A phenylalanine is the lone aromatic residue in the binding site of this bacterial helix-turn-helix protein. It lies on a helical surface rich in leucine and alanine, bordered by polar and charged side chains.

Target: MATATNLPVDRAIKALGQSIELARRRRGLSQADLASRMGVSVSTVRRLEDGHPGIALSYLASALQVFGELEKLRLLLDTPTDSVGLALMDAQLPARIYSKRRKAPKAF

Starting binder: SNEAYDRLLLLLAYFLIIMSDILDKDGDNSDPDVRRVKRNIKEALEDILAVAKLSEGDKKIIEARVKKIEAQLAAQ

Structure prediction before any mutation:
Amino acid sequence: MATATNLPVDRAIKALGQSIELARRRRGLSQADLASRMGVSVSTVRRLEDGHPGIALSYLASALQVFGELEKLRLLLDTPTDSVGLALMDAQLPARIYSKRRKAPKAF
Amino acid sequence: SNEAYDRLLLLLAYFLIIMSDILDKDGDNSDPDVRRVKRNIKEALEDILAVAKLSEGDKKIIEARVKKIEAQLAAQ
């Protein structure tokens, strides 16, 4: 739900768009290339990279998937509060239960 | 509600942190475009810290990233 104080959300979305554009360019991908990999239109990628205020969070997650980092988001959201427990789990990174848990991660 | 807003801000902070990691793996903090984008990421994280009600664990994660970016920008 949006409030009258949307500046932090707007700034975050703009910074995310800029960072996605830069990451895309450094991988040698055109906007059309990224759009094809995301399964969206080129205009959607343009709006994402421009930080359009109506951009859906699913497009951000899809971009992370193209960059190969979506699992890191799931791991950050899955941890309740214990940064020491997170460090211990990473150090013991066996068949890491984060990536093998059957319970669907909640993106929100 | 305010809880939903705080959860949105936290999610955006984690997206920002991951994008900062992606830029780090690409590995050129001397590039002016990288420095500008990292500065914008830092400012967005600072905005979120200033307004969102976050757990101490989440707050520490975000603060650590702000400090990391500050150090990267201070280095030439």

The binder meets the target mainly through its first two helices. All structures and changes in binding here come from computation, not experiment. Each mutant is built from and compared with the incumbent, the best design so far.

## Mutant 1

What happens with I22T in the binder's first helix and D28Y in the following loop?

Result: Predicted affinity is about the same. I22 rests against target F67 and E69, whereas the smaller threonine only grazes A23, R27 and E69. Y28 settles against target R26, which aspartate hardly reached. A loss and a gain may cancel.

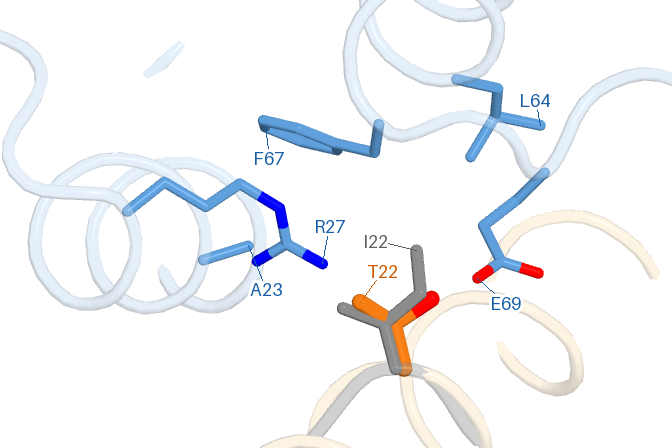
I22T, with the old side chain gray, the new one orange, and target residues including R27, F67 and E69 blue. In every panel, a dashed line is a polar contact in that particular model; a bond that most other predictions lack is treated as absent in the text.

## Mutant 2

How does L12Y in the first helix fare with V37H in the second?

Result: The predicted effect is neutral. Y12 keeps leucine's contacts with target V9 and A12 and adds I13, L16, L57 and L60. H37 hydrogen-bonds to the backbone of target Q18 but leaves S19. Binder M19 and A44 lose target F67 and A12 respectively, perhaps offsetting the gains.

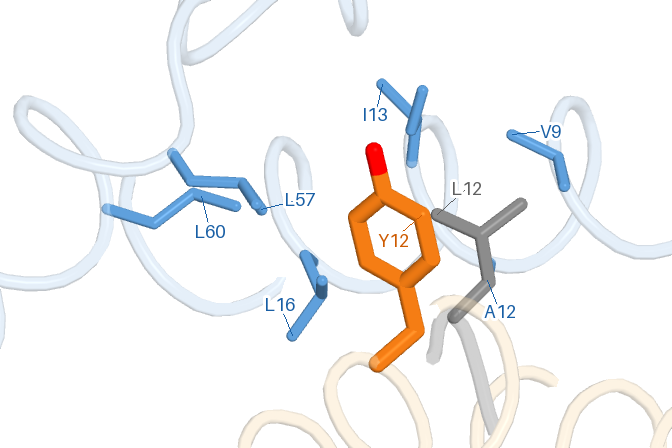
L12Y beside target V9, A12, I13, L16, L57 and L60.

## Mutant 3

What does N40H do in the second helix?

Result: Predicted affinity holds steady. Histidine hydrogen-bonds to target Q18 just as asparagine does, so either polar side chain seems adequate.

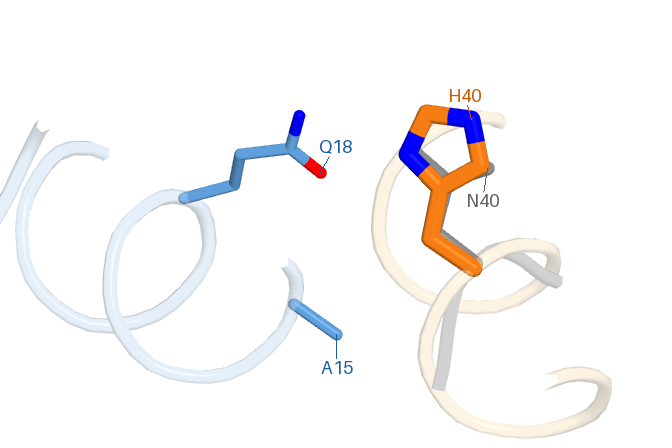
N40H with target A15 and Q18.

## Mutant 4

How does L23I, late in the first helix, compare?

Result: It is computed to be neutral. Isoleucine keeps leucine's contact with target L22 and adds S19, while binder D33 loses that same L22. Exchanging similar hydrocarbons apparently matters little here.

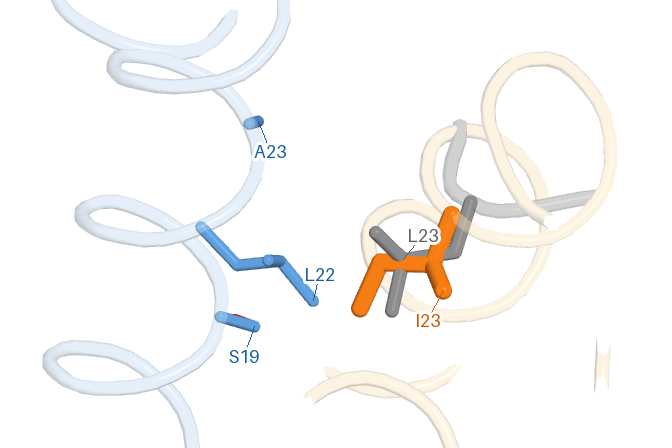
L23I near target S19, L22 and A23.

## Mutant 5

What follows from I22W?

Result: The mutant is expected to be a much weaker binder. Tryptophan lies against target A23 and R27 instead of F67 and E69. Binder M19 also loses target F67, and binder V34 loses target L22. Since threonine gave up the F67 contact without a net penalty, the likelier problem is a bulky ring disturbing its neighbors.

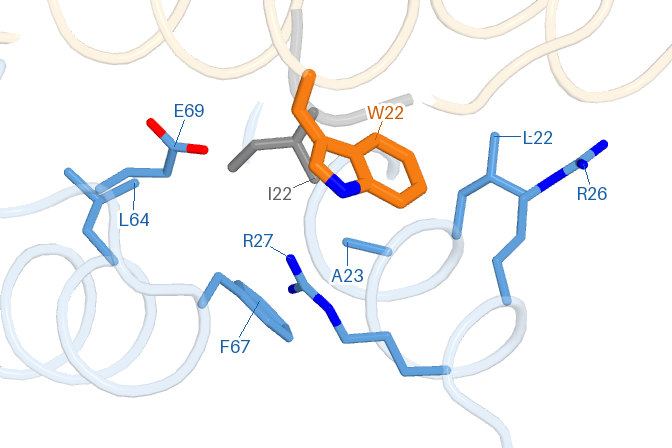
I22W among target A23, R27, F67 and E69.

## Mutant 6

What is the effect of S55E, in the loop after the second helix?

Result: Predicted affinity is essentially unchanged. Neither serine nor glutamate makes lasting contact with the target, so the added charge has no steady partner there.

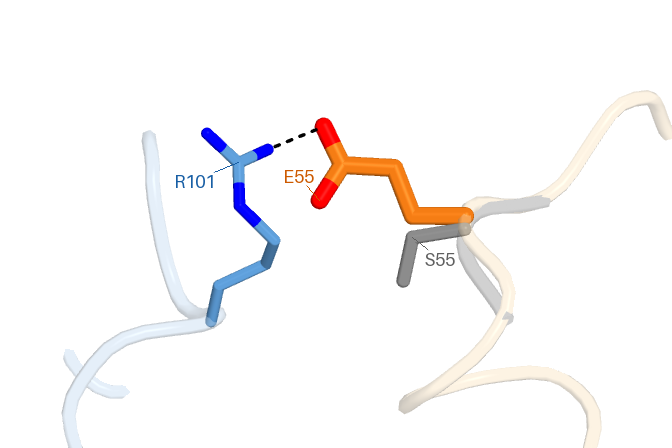
S55E and target R101, with the old binder laid onto the new pose.

## Mutant 7

What comes of I41R in the second helix?

Result: The predicted effect is positive. Isoleucine only brushes target A15 and S19, but the longer arginine hydrogen-bonds to S19. Binder L23 also gains target S19 and A23. These additions seem to outweigh the loss of binder D26's salt bridge to target R27, and of contacts from binder D33 and V34 to target L22. The mutant becomes the incumbent, carrying R41 forward.

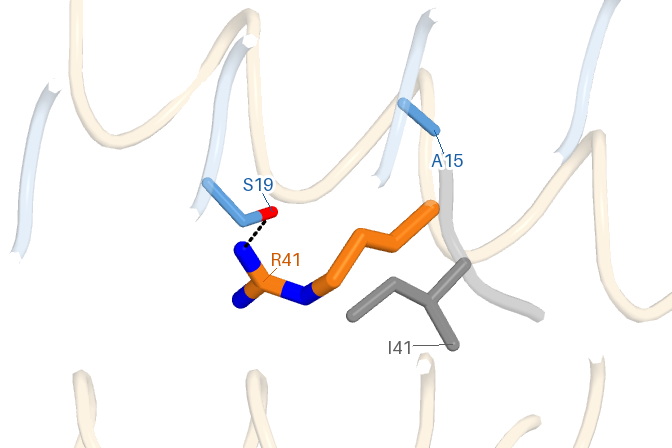
I41R beside target A15 and S19.

## Mutant 8

How do L12V and L23R, both in the first helix, act together?

Result: Predicted affinity is far lower. The shorter V12 keeps target A12 but loses V9. R23 keeps target L22 but loses S19 and A23, and brings positive charge toward an arginine-rich stretch of the target. Either replacement could be responsible, and a new salt bridge from binder D33 to target R25 does not compensate.

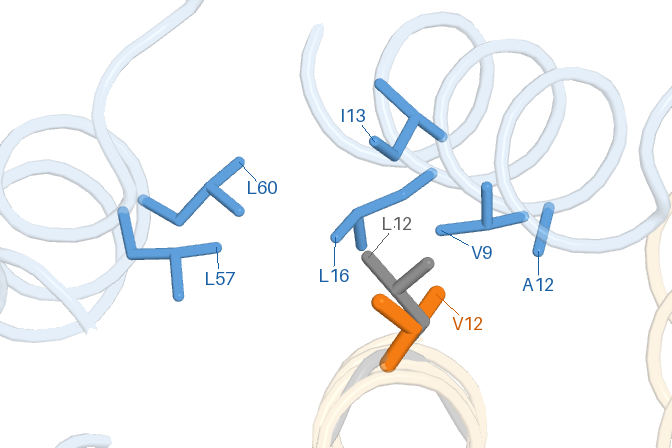
L12V with target V9, A12 and L16.

## Mutant 9

What does removing a second-helix charge with E43Q do?

Result: The predicted effect is negligible. Glutamate forms a salt bridge with target R11, while glutamine simply lies against it. That bridge appears dispensable, possibly because binder D47 also pairs with R11.

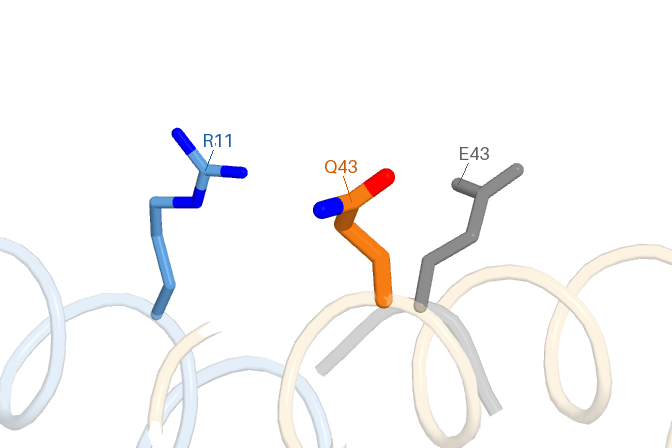
E43Q next to target R11.

## Mutant 10

And D26Q, at the end of the first helix?

Result: This is expected to be an equally strong binder. Both side chains rest against target R26. The aspartate has no salt bridge in this incumbent, which may be why its charge is not missed.

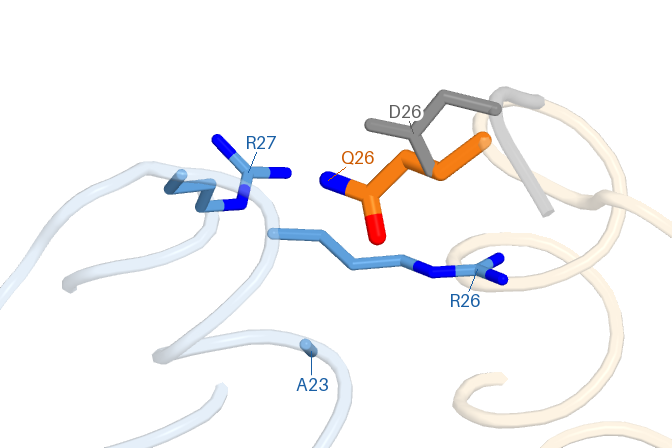
D26Q near target A23, R26 and R27.

## Mutant 11

What happens when D21V in the first helix joins A44F in the second?

Result: The pair is computed to be highly unfavorable. V21 abandons aspartate's salt bridge with target K72 and finds no stable partner. Where alanine fits against target A12, F44 also reaches P8 and R11. The binder shifts, and its Y5, L8 and L11 lose target V9, L57 and L73 respectively. The ring may wedge the helices apart, but its effect cannot be separated from the lost bridge.

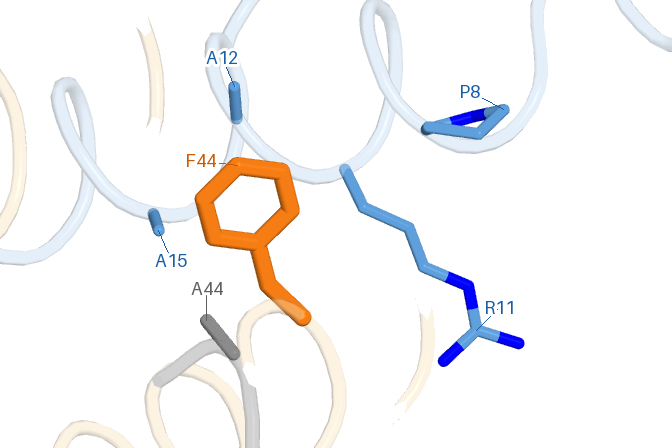
A44F beside target P8, R11, A12 and A15.

## Mutant 12

How does F15N, midway along the first helix, fare?

Result: The predicted effect is strongly negative. Phenylalanine nestles among target L16, L60, A61, L64 and L73, and asparagine retains only L16. A small polar amide probably leaves this hydrophobic pocket underfilled and is costly to bury.

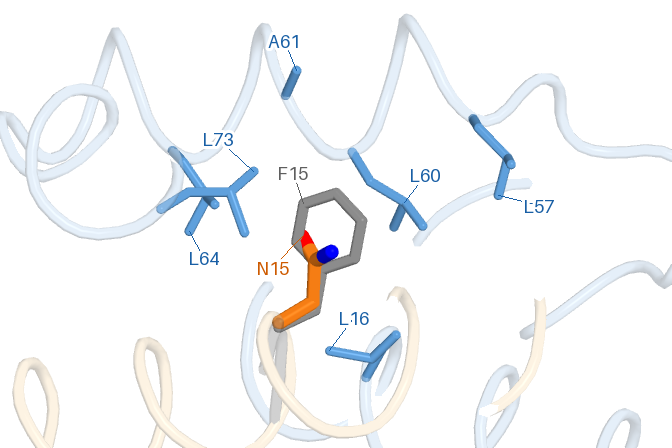
F15N among target L16, L60, A61, L64 and L73.

## Mutant 13

What do M19W in the first helix and V37I in the second produce?

Result: Predicted affinity is higher. W19 keeps methionine's contacts with target S19, I20 and F67 and extends to L16, A23, A63 and L64. I37 holds target Q18 and L22 but releases S19. Binder D26 regains its salt bridge to target R27, while binder I22 loses F67. The broad indole filling a largely nonpolar hollow is a plausible cause, though neither replacement is tested alone. Both join R41 in the new incumbent.

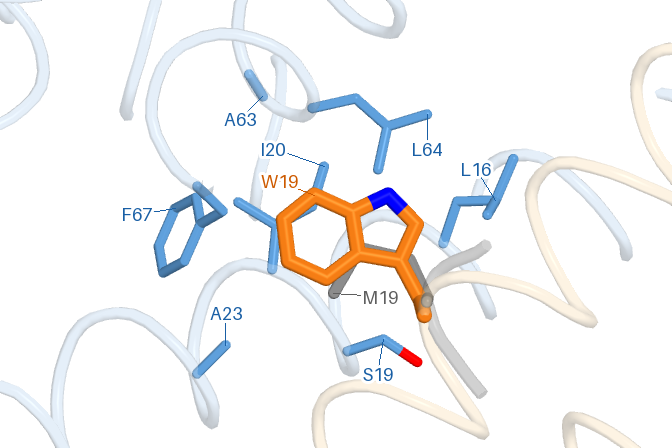
M19W among target L16, S19, I20, A23, A63, L64 and F67.

## Mutant 14

How does V51Y, late in the second helix, compare?

Result: Predicted affinity stays level. Valine and tyrosine both lean on target P8, and the larger ring finds no further partner.

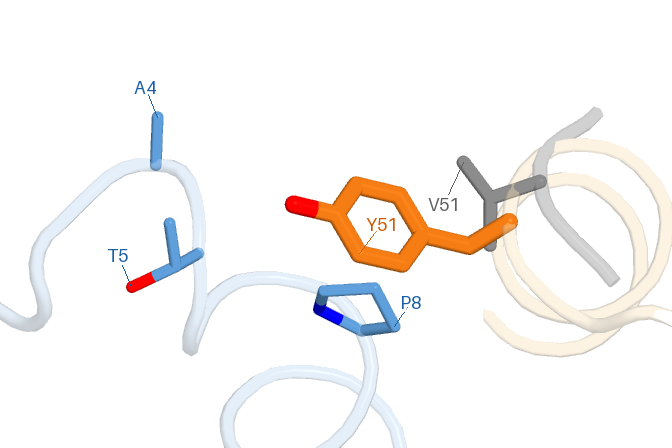
V51Y near target A4, T5 and P8.

## Mutant 15

What does Y14F do in the first helix?

Result: The replacement is computed to be neutral. Both rings lie against target L76 and L77, suggesting that the hydroxyl contributes little.

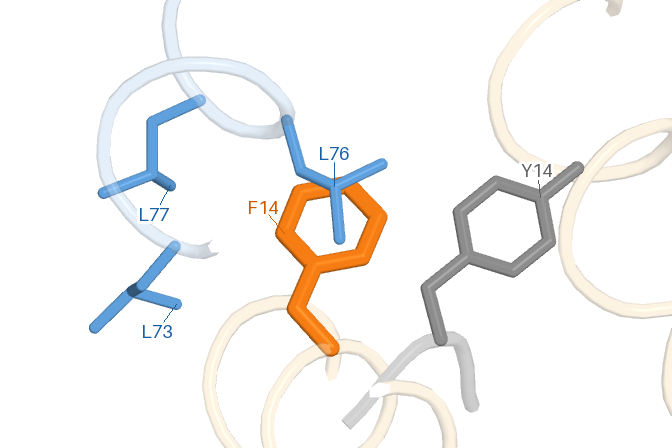
Y14F with target L73, L76 and L77.

## Mutant 16

What is the outcome of F15M with K25R, both in the first helix?

Result: The mutant is expected to be a weaker binder. M15 keeps target L16, L60, A61 and L73 but loses L64. R25 forms a salt bridge with target E69, whereas lysine sat near the like charge of K72. That exchange looks helpful, so poorer pocket filling is the likelier cause, consistent with F15N, though the pairing leaves this uncertain.

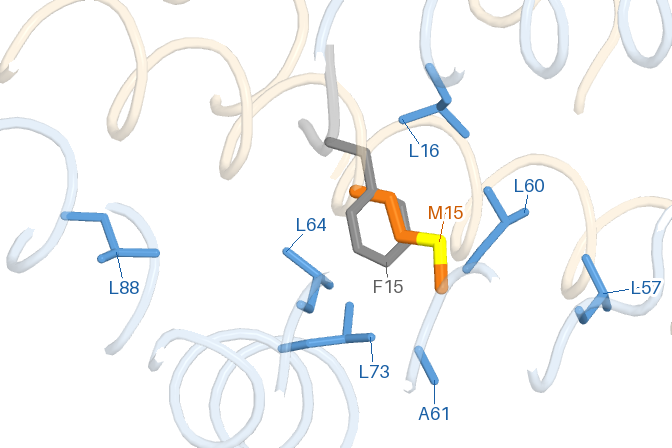
F15M among target L16, L60, A61, L64 and L73.

## What the target wants

The best design overall is mutant 13, combining I41R, M19W and V37I. Its modelled interface is confident, and its predicted affinity exceeds that of the starting binder.

Final binder: SNEAYDRLLLLLAYFLIIWSDILDKDGDNSDPDVRRIKRNRKEALEDILAVAKLSEGDKKIIEARVKKIEAQLAAQ

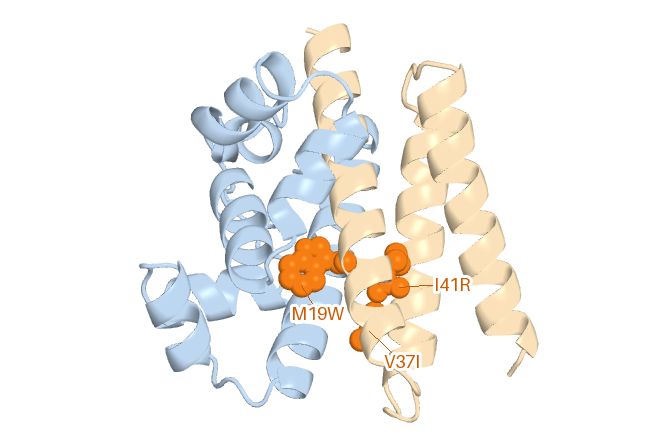
The final complex, with the target pale blue, the binder pale orange and the changed side chains as orange spheres.

The predictions favor a hydrophobic first helix with aromatics at its center. Binder F15 fills the pocket around target L60, L64 and L73, and W19, introduced alongside I37, spans target L16 to F67. Around them, binder position 12 suits leucine and appears to tolerate tyrosine, 14 accepts tyrosine or phenylalanine, and 23 takes leucine or isoleucine.

On the second helix, they favor arginine at 41, reaching target S19, while asparagine or histidine at 40 serves target Q18. The tested replacements at binder positions 26, 43, 51 and 55 make little predicted difference.

The clearest things to avoid are a small polar residue at binder position 15 and tryptophan at 22. The combinations L12V with L23R, D21V with A44F, and F15M with K25R also lower predicted affinity. Until those pairs are separated, the cautious choice is to keep the existing hydrophobic packing, a small residue at 44, and binder D21 opposite target K72.